# Fitting a nanobody loop to a bacterial thioesterase domain

The surface this nanobody covers is a patch of strands bearing aromatic and aliphatic side chains, bordered by loops rich in charged residues. It belongs to a bacterial thioesterase domain-containing protein.

Target sequence: MLKTIAEFKRAGRVEAINTLIPYAGLVGLEAFTDEDGLVAVLRFRETNIGNPVLRAVHGGVVGALLEHAAILHLLAETDVQVVPKIINLSVDYLRSCRAADTFARGRVIRQGRRVANVRVEAWQDTPERPVAAAHAHFLLIDEGAATS

Starting nanobody: QVQLQESGGGLVQPGGSLRLSCAASGFTFSSSSMYWVRQAPEKGLEWVSTINAKGGKTYYKDSVKGRFTVSRDNAKNTLYLQMNSLKPEDAAQYYCAKTLYNPPVLPGYIPTYDYRGQGTQVTVSS

This is the structural model for those sequences.
Amino acid sequence: MLKTIAEFKRAGRVEAINTLIPYAGLVGLEAFTDEDGLVAVLRFRETNIGNPVLRAVHGGVVGALLEHAAILHLLAETDVQVVPKIINLSVDYLRSCRAADTFARGRVIRQGRRVANVRVEAWQDTPERPVAAAHAHFLLIDEGAATS
Amino acid sequence: QVQLQESGGGLVQPGGSLRLSCAASGFTFSSSSMYWVRQAPEKGLEWVSTINAKGGKTYYKDSVKGRFTVSRDNAKNTLYLQMNSLKPEDAAQYYCAKTLYNPPVLPGYIPTYDYRGQGTQVTVSS
């Protein structure tokens, strides 16, 4: 996995990292690249509606998008020694997420030896008015390794 | 009310050229990415080209690259598609389209086209 990620990055195909994340295809999470970098996309599905009156996407599904964007950006922006493990995800739900595709972008705030911190925002209309924002922390070491 | 009206279609021979126009109203045109899509009778809706709001980023389906040029005039609220070297497989009803929201322009991403006009017919016959 990590060697394949390095190959994608050298080839300028960072969005291809999405193909190495098993649940992405199951949930409907896609990845693309624009001039500003990697963008994760949650495709709209009727089964993702959590509030049928407002036709709003379920907050748990928005959370899955945010987590997915965080790990994609961490893998794209850093050279990790092990596959990162999520420690936490703290989500602020800012606006109703309407029945439409939802976009997310992350930024690695800090990468320490043991833990990385990633900021993520999700939007539908404009990135300046996100529907949700999150902070994620990832473990960057294998705590079971004798020499870690 | 979002309104889109295509024009400029017609009958041409293979290798010929046409220039399509799309008159837009009812929304802030200069803030919206715009799309050209087409539909042949036995086929679904097919993406042709995308242009961002400012006009500096353009994207094309592989089969039309080098032959088609999308452009826009934000002062006139008009979208254009210059079609050169037309082939029989280009024959279709052509629509300009926009989305309900302004998704980012992403190569390979196909949005839901929430608004389109009546279309203009392009026929290519030998």
């Amino acid at each position: 996995m990590l060697k394949t990620i390095a190959e994608f990055k050298r080839a300028g195909r960072v969005e291809a990292i999405n193909t190495l994340i098993p649940y992405a295809g199951l949930v409907g999470l896609e990845a693309f690249t624009d001039e500003d970098g990697l963008v994760a996309v949650l495709r709209f599905r009727e089964t993702n509606i959590g509030n049928p009156v407002l036709r709003a996407v379920h907050g748990g599904v928005v959370g899955a998008l945010l987590e997915h964007a965080a790990i994609l950006h961490l893998l794209a922006e850093t050279d990790v020694q092990v596959v990162p493990k999520i420690i936490n995800l703290s989500v602020d739900y800012l606006r109703s997420c309407r029945a439409a595709d939802t976009f997310a972008r992350g930024r690695v705030i800090r990468q320490g030896r043991r833990v990385a911190n990633v900021r993520v925002e999700a939007w539908q209309d404009t990135p300046e008015r996100p529907v949700a924002a999150a902070h994620a922390h990832f473990l960057l070491i294998d705590e079971g390794a004798a020499t870690s | 009310q979002v309104q889109l009206q295509e024009s400029g279609g017609g009958l041409v021979q293979p290798g010929g050229s046409l220039r399509l126009s799309c008159a837009a109203s009812g929304f802030t045109f200069s803030s919206s990415s715009m799309y050209w899509v087409r539909q042949a009778p036995e086929k679904g809706l097919e993406w042709v080209s995308t242009i961002n709001a400012k006009g500096g980023k353009t994207y094309y389906k592989d089969s039309v690259k080098g032959r088609f040029t999308v452009s826009r005039d934000n002062a006139k609220n008009t979208l254009y598609l210059q079609m050169n070297s037309l082939k029989p497989e280009d024959a279709a009803q052509y629509y300009c389209a926009k989305t309900l929201y302004n998704p980012p322009v992403l190569p390979g991403y196909i949005p839901t086209y929430d608004y389109r006009g009546q279309g203009t017919q392009v026929t290519v016959s030998s």

Every structure and effect on binding described here comes from calculation, not experiment. Numbering is sequential along each chain, with no antibody scheme.

Initially, the binder's third complementarity-determining region (CDR3) lies across target Phe32, Val39, Val41 and Phe103, while Lys57 in CDR2 forms a salt bridge with target Glu35. Each step modifies the best design so far, called the parent.

## CDR3 and the aromatic patch

What does P103Q+P107V+T112N do? Binder Pro103 rests on target Phe103, Pro107 grazes target Phe32 and Thr33, and Thr112 has no steady partner.

Predicted binding is stronger, and this becomes the parent. Gln103 keeps the packing and adds hydrogen bonds to target Trp123 and the Gln124 backbone. Val107, which has the amide hydrogen proline lacks, bonds backbone to backbone with target Thr33, while Asn112 brushes target Arg43. Any of the three could contribute.

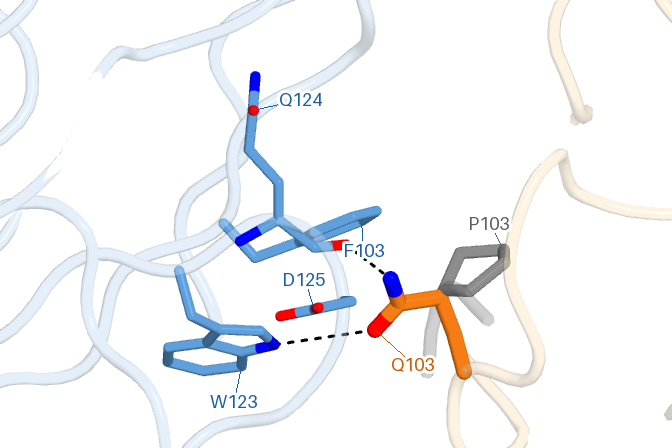
P103Q beside target Phe103, Trp123 and Gln124, with the old side chain gray, the new orange and the target blue. The close-ups each come from a single predicted structure, whose polar contacts are dashed; the description keeps to bonds found in a majority of the models.

How does Y109F+I110N fare? Binder Tyr109 lies against target Phe32, Arg43 and Phe103 and hydrogen-bonds to Asp101, while Ile110's backbone bonds to target Arg43.

Predicted affinity is lower. Phe109 preserves the packing but has no hydroxyl for the hydrogen bond, and Asn110 only skims the arginine. Either lost bond could be responsible.

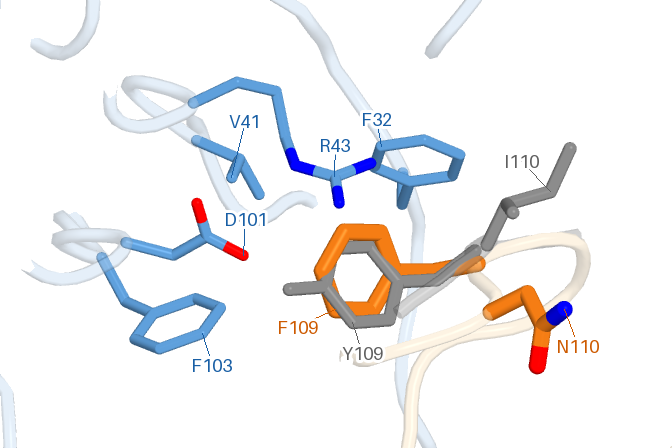
Y109F+I110N near target Phe32, Arg43 and Asp101.

What about L100Q+Y101G? Binder Leu100 scarcely reaches target Ala100, whereas Tyr101 hydrogen-bonds to target Arg98 and leans on Gln124 and Asp125.

The pair is expected to help and is carried forward. Gln100 bonds to the backbones of target Asp101 and Gln124 and packs against Asp101 and Phe103. Binder Asn102 gains a backbone bond with target Asp125, and Asn112 a bond to target Arg43. Glycine gives up most of the tyrosine's contacts but may let the loop settle closer.

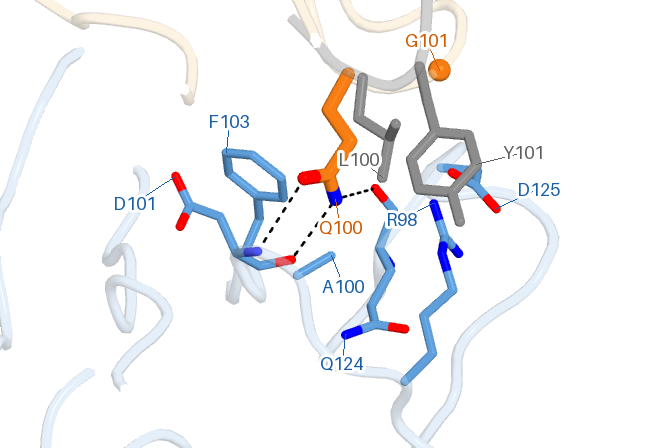
L100Q+Y101G among target Arg98, Asp101, Gln124 and Asp125.

Where does Y59R+L106V+G108Q lead? Binder Leu106 nestles among target Phe32, Val39 and Phe103, Gly108 grazes target Phe32, and Tyr59 in CDR2 makes no lasting contact.

Predicted binding is much weaker, and the nanobody cannot be placed reliably. Valine may be too short for the hydrophobic patch, or glutamine may crowd the loop.

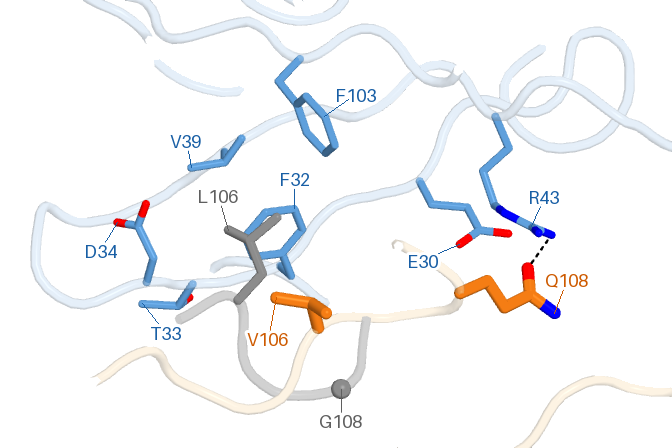
L106V+G108Q by target Phe32, Val39 and Phe103.

What if Q103P+V107P+N112T restores three original residues? Binder Gln103 currently hydrogen-bonds to target Trp123 and Gln124, Val107 to target Thr33, and Asn112 to target Arg43 and Asp101.

The reversal is expected to hurt badly. Those bonds disappear, and binder Gln100 loses its hold on target Asp101 and Phe103, suggesting that these loop positions support one another.

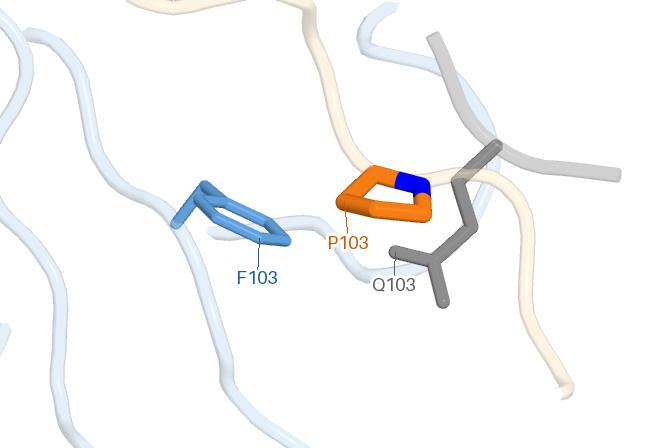
Q103P at target Phe103, with the old binder laid onto the new pose.

## Along the target's Gln124 and Asp125 loop

Does Y59H+G101S matter, when binder Tyr59 has no steady partner and Gly101 only brushes target Asp125?

Predicted affinity is lower. His59 remains unengaged, Ser101 skims target Asp125 and Thr126, and binder Asn112 loses both hydrogen bonds. Serine may restrict a backbone shape that glycine allows, though its effect is not isolated.

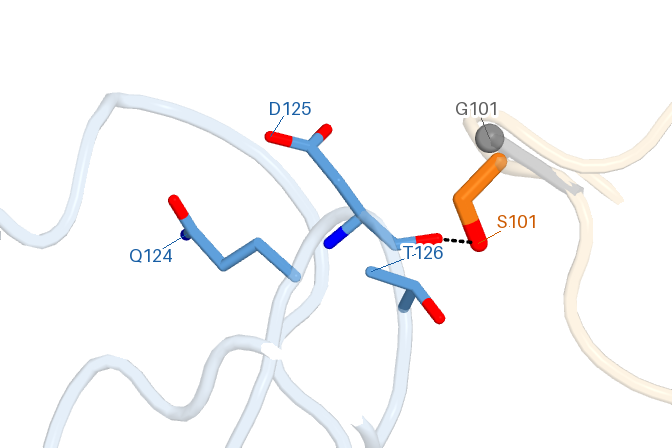
G101S alongside target Gln124, Asp125 and Thr126.

What follows from Q100K+Q103I? Both binder glutamines touch target Phe103 and hydrogen-bond to the target's backbone.

Predicted binding becomes far weaker. Lys100 hardly reaches target Asp125, and Ile103 retains only the packing. Losing both sets of hydrogen bonds at once is a plausible cause.

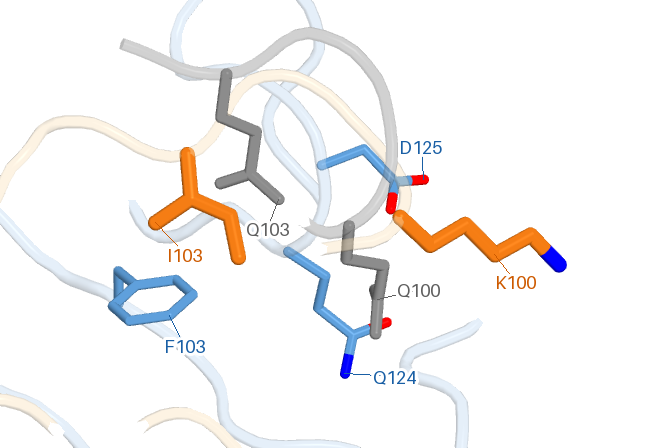
Q100K+Q103I near target Phe103, Gln124 and Asp125, with the old binder laid onto the new pose.

And Q100L+Q103F+Y109N, which replaces the same glutamines along with the tyrosine contacting target Phe32, Arg43, Asp101 and Phe103?

Predicted affinity is much lower, with no trustworthy pose. Leucine and phenylalanine side chains cannot replace the glutamines' hydrogen bonds, and asparagine offers less packing surface than tyrosine, so several losses probably combine.

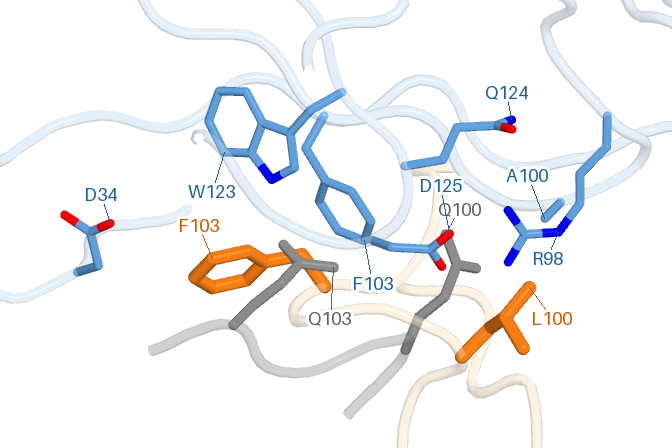
Q100L+Q103F overlaid on the parent's pose, near target Phe103, Trp123 and Gln124.

What happens with Q103L+V107P, given binder Gln103's bonds to target Trp123 and Gln124, and Val107's to target Thr33?

Predicted binding is about the same, and the parent stays. Those bonds go, but Leu103 packs against target Phe103 and Asp125, while Pro107 lightly touches target residues 32 to 34. Packing may compensate, and burying polar groups has a cost that can offset their hydrogen bonds.

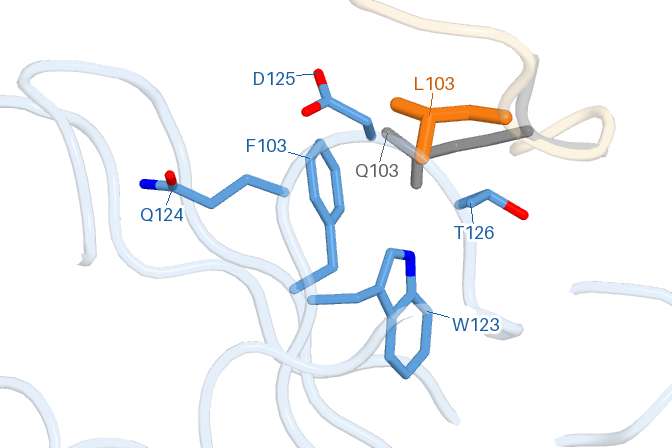
Q103L beside target Phe103, Trp123 and Asp125.

How does Q100E+G101Y+Q103L compare? It replaces both hydrogen-bonding glutamines and the glycine beside target Asp125.

This combination is expected to hurt greatly. Glu100 forms a salt bridge with target Arg98, Tyr101 hydrogen-bonds to that arginine, and Leu103 rests on target Phe103. However, Gln100's bonds are gone, as is binder Asn102's link to target Asp125. Contacts with the arginine seem a poor exchange for holding the backbone.

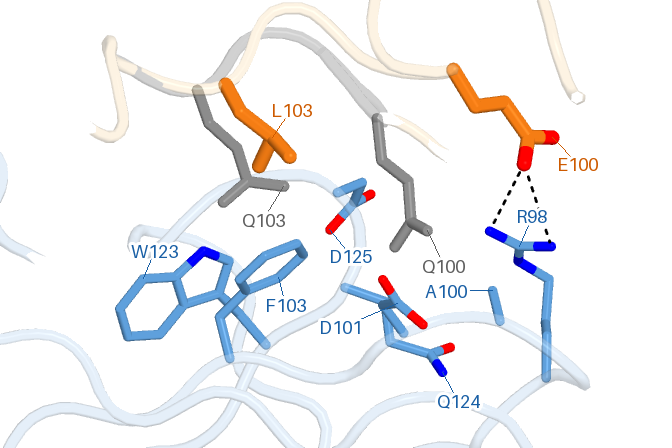
Q100E+Q103L among target Arg98, Asp101 and Phe103.

What does N102I+V105P+V107P bring? Binder Asn102 and Val107 make backbone bonds with target Asp125 and Thr33 respectively, and Val105 grazes target Thr33 and Asp34.

Predicted affinity is higher, making this the parent. Ile102 keeps its backbone bond and adds another to target Thr126. Both prolines touch the target only lightly, and the Thr33 bond is lost. They may stiffen the loop in a useful shape, but the credit cannot be divided.

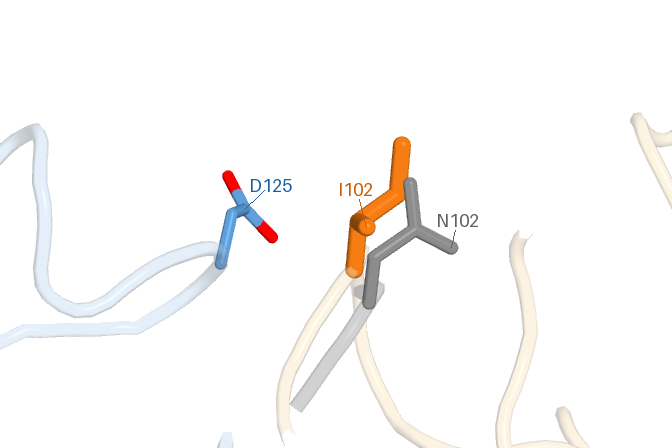
N102I next to target Asp125.

## The charged rim and the strands within it

What comes of I102S+I110Y+N112Y? Binder Ile102's backbone holds target Asp125 and Thr126, Ile110's holds target Arg43, and Asn112 now just brushes target Arg43, Phe44 and Asp101.

Predicted binding is far weaker, and no dependable pose emerges. Two added aromatic rings might overcrowd this edge.

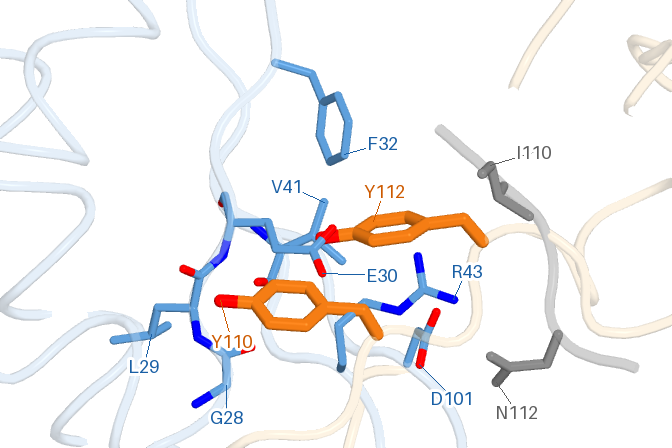
I110Y+N112Y overlaid on the parent's pose, near target Phe32, Arg43 and Asp101.

How about K57R+Q103P+N112T? Binder Lys57 pairs with target Glu35, Gln103 bonds to target Trp123 and Gln124, and Asn112 skims the rim.

Predicted affinity is much lower. Arg57 preserves the salt bridge and Thr112 remains peripheral, but Pro103 keeps only its contact with target Phe103. Proline lacks both glutamine's polar group and leucine's reach, which may matter, though this step does not isolate it.

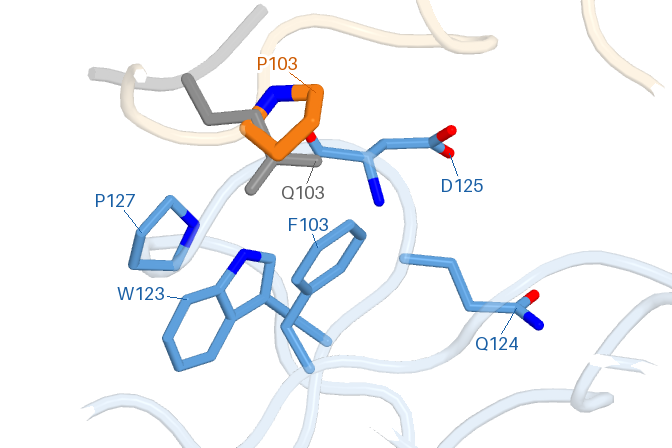
Q103P beside target Phe103, Trp123 and Gln124.

What is the effect of Q100R+G101R+I102S, in the binder stretch that bonds to target Asp101, Gln124, Asp125 and Thr126?

It is expected to hurt. Both arginines form salt bridges with target Asp125 but sit near positively charged target Arg98, and the earlier hydrogen bonds vanish. Repulsion and lost anchoring probably outweigh the new pairing.

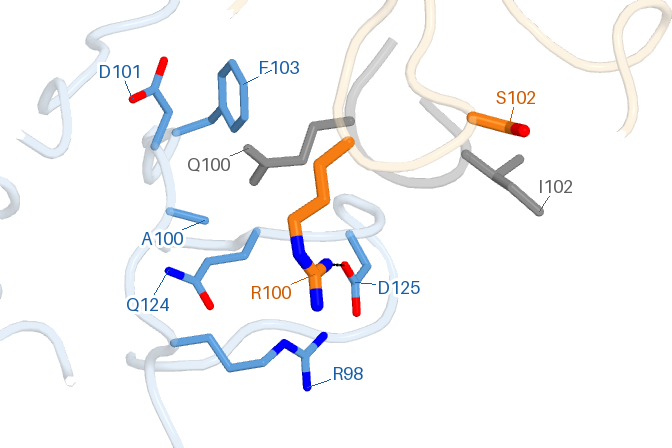
Q100R+I102S near target Arg98, Asp101 and Asp125.

What does I102Q+N112R change, with binder Ile102 held through its backbone and Asn112 loosely touching target Arg43, Phe44 and Asp101?

Predicted affinity is essentially level, so the parent remains. Arg112 lies against target Phe44 and Asp101 and bonds to the Ala99 backbone. Gln102 lacks the bond to target Thr126, and binder Gln103 trades its target Gln124 bond for one with Asp125. Gains and losses may cancel.

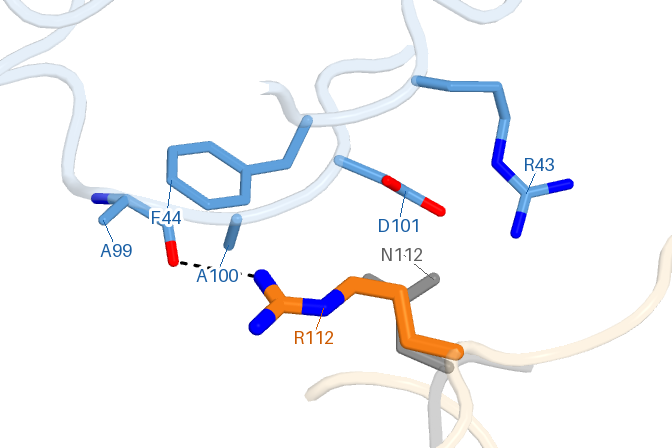
N112R by target Phe44, Ala99 and Asp101.

How does the interface respond to Q103L+L106V+Y109F? All three binder residues touch target Phe103. Gln103 also bonds to target Trp123 and Gln124, Leu106 covers target Phe32, Asp34 and Val39, and Tyr109 bonds to target Asp101.

Predicted binding is much weaker, and the pose is too uncertain to show why. Leucine at 103 is tolerated in an earlier step, so the shorter valine, the missing hydroxyl or the combination may be responsible.

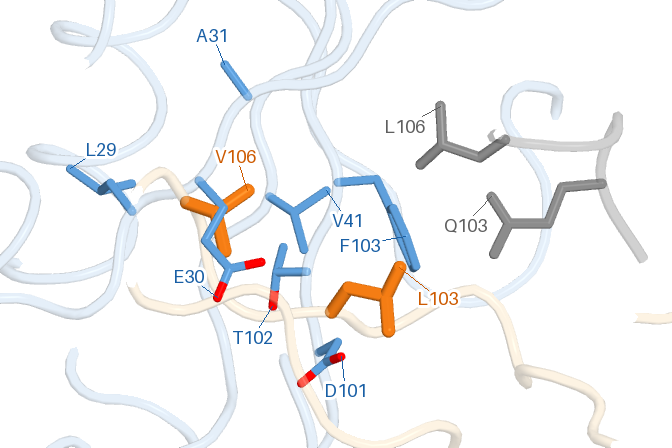
Q103L+L106V overlaid on the parent's pose, with target Val41, Asp101 and Phe103.

And I102K+N112R, with binder Ile102 bonded to target Asp125 and Thr126, and Asn112 skimming target Arg43, Phe44 and Asp101?

Predicted binding holds steady, and the substitutions are not kept. Arg112 again meets target Phe44, Asp101 and the Ala99 backbone, while Lys102 bonds to target Asp125 but not Thr126. Binder position 102 may accept several side chains because it works through its backbone, although both variants with serine there fare poorly.

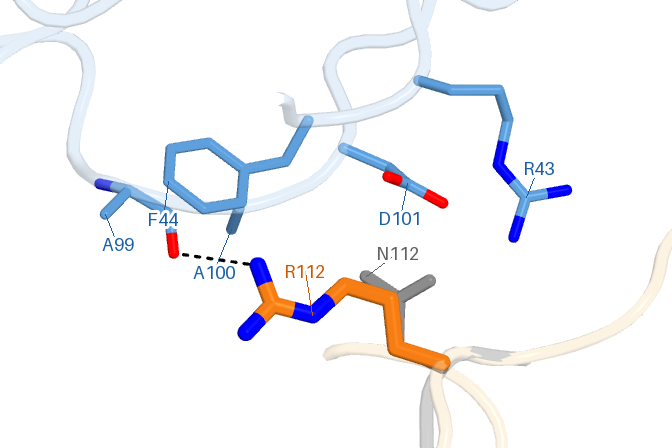
N112R among target Arg43, Phe44, Ala99 and Asp101.

What does P107L+G108W+N112D do? Binder Pro107 brushes target residues 32 to 34, Gly108 grazes target Phe32, and Asn112 lies loosely by target Arg43, Phe44 and Asp101.

These substitutions are expected to hurt severely, and the nanobody finds no reliable placement. Tryptophan may not fit where glycine sits, and the new aspartate could repel target Asp101, but there are no dependable contacts to confirm either idea.

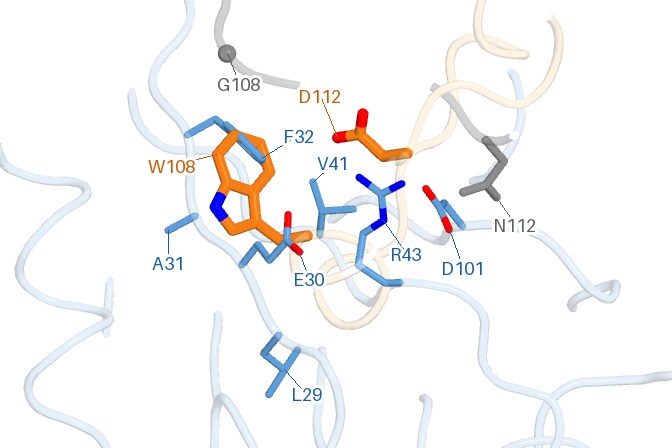
G108W+N112D overlaid on the parent's pose, near target Phe32, Arg43 and Asp101.

## The whole interface

The best design comes from the N102I+V105P+V107P step, and its predicted binding is far stronger than the starting nanobody's. Altogether it carries L100Q+Y101G+N102I+P103Q+V105P+T112N, with position 107 back at its original proline.

Final nanobody: QVQLQESGGGLVQPGGSLRLSCAASGFTFSSSSMYWVRQAPEKGLEWVSTINAKGGKTYYKDSVKGRFTVSRDNAKNTLYLQMNSLKPEDAAQYYCAKTQGIQPPLPGYIPNYDYRGQGTQVTVSS

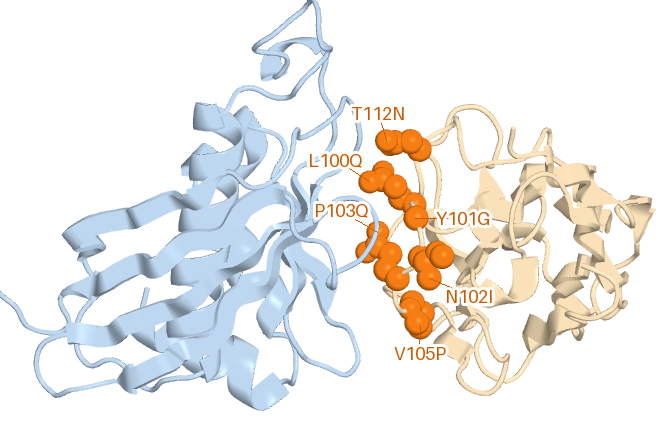
The final complex, with the target pale blue, the binder pale orange and side chains that differ from the start as orange spheres.

The predictions favor a CDR3 that covers the target's aromatic patch and hydrogen-bonds to the loops around it. Binder Leu106 and Tyr109 supply hydrophobic bulk over target Phe32 and Phe103, with the tyrosine also bonding to target Asp101. Neutral glutamines at binder positions 100 and 103 hold the target's backbone, though leucine at 103 is tolerated alongside V107P. Binder Ile102 and Ile110 anchor through their own backbones, and a positive side chain at 57 pairs with target Glu35.

They also favor keeping glycine at binder positions 101 and 108 and proline at 105 and 107, perhaps for loop shape. The choices to avoid, all seen only in combinations, are a charge at 100, proline at 103, a shorter side chain at 106, bulk at 108 and loss of the tyrosine at 109.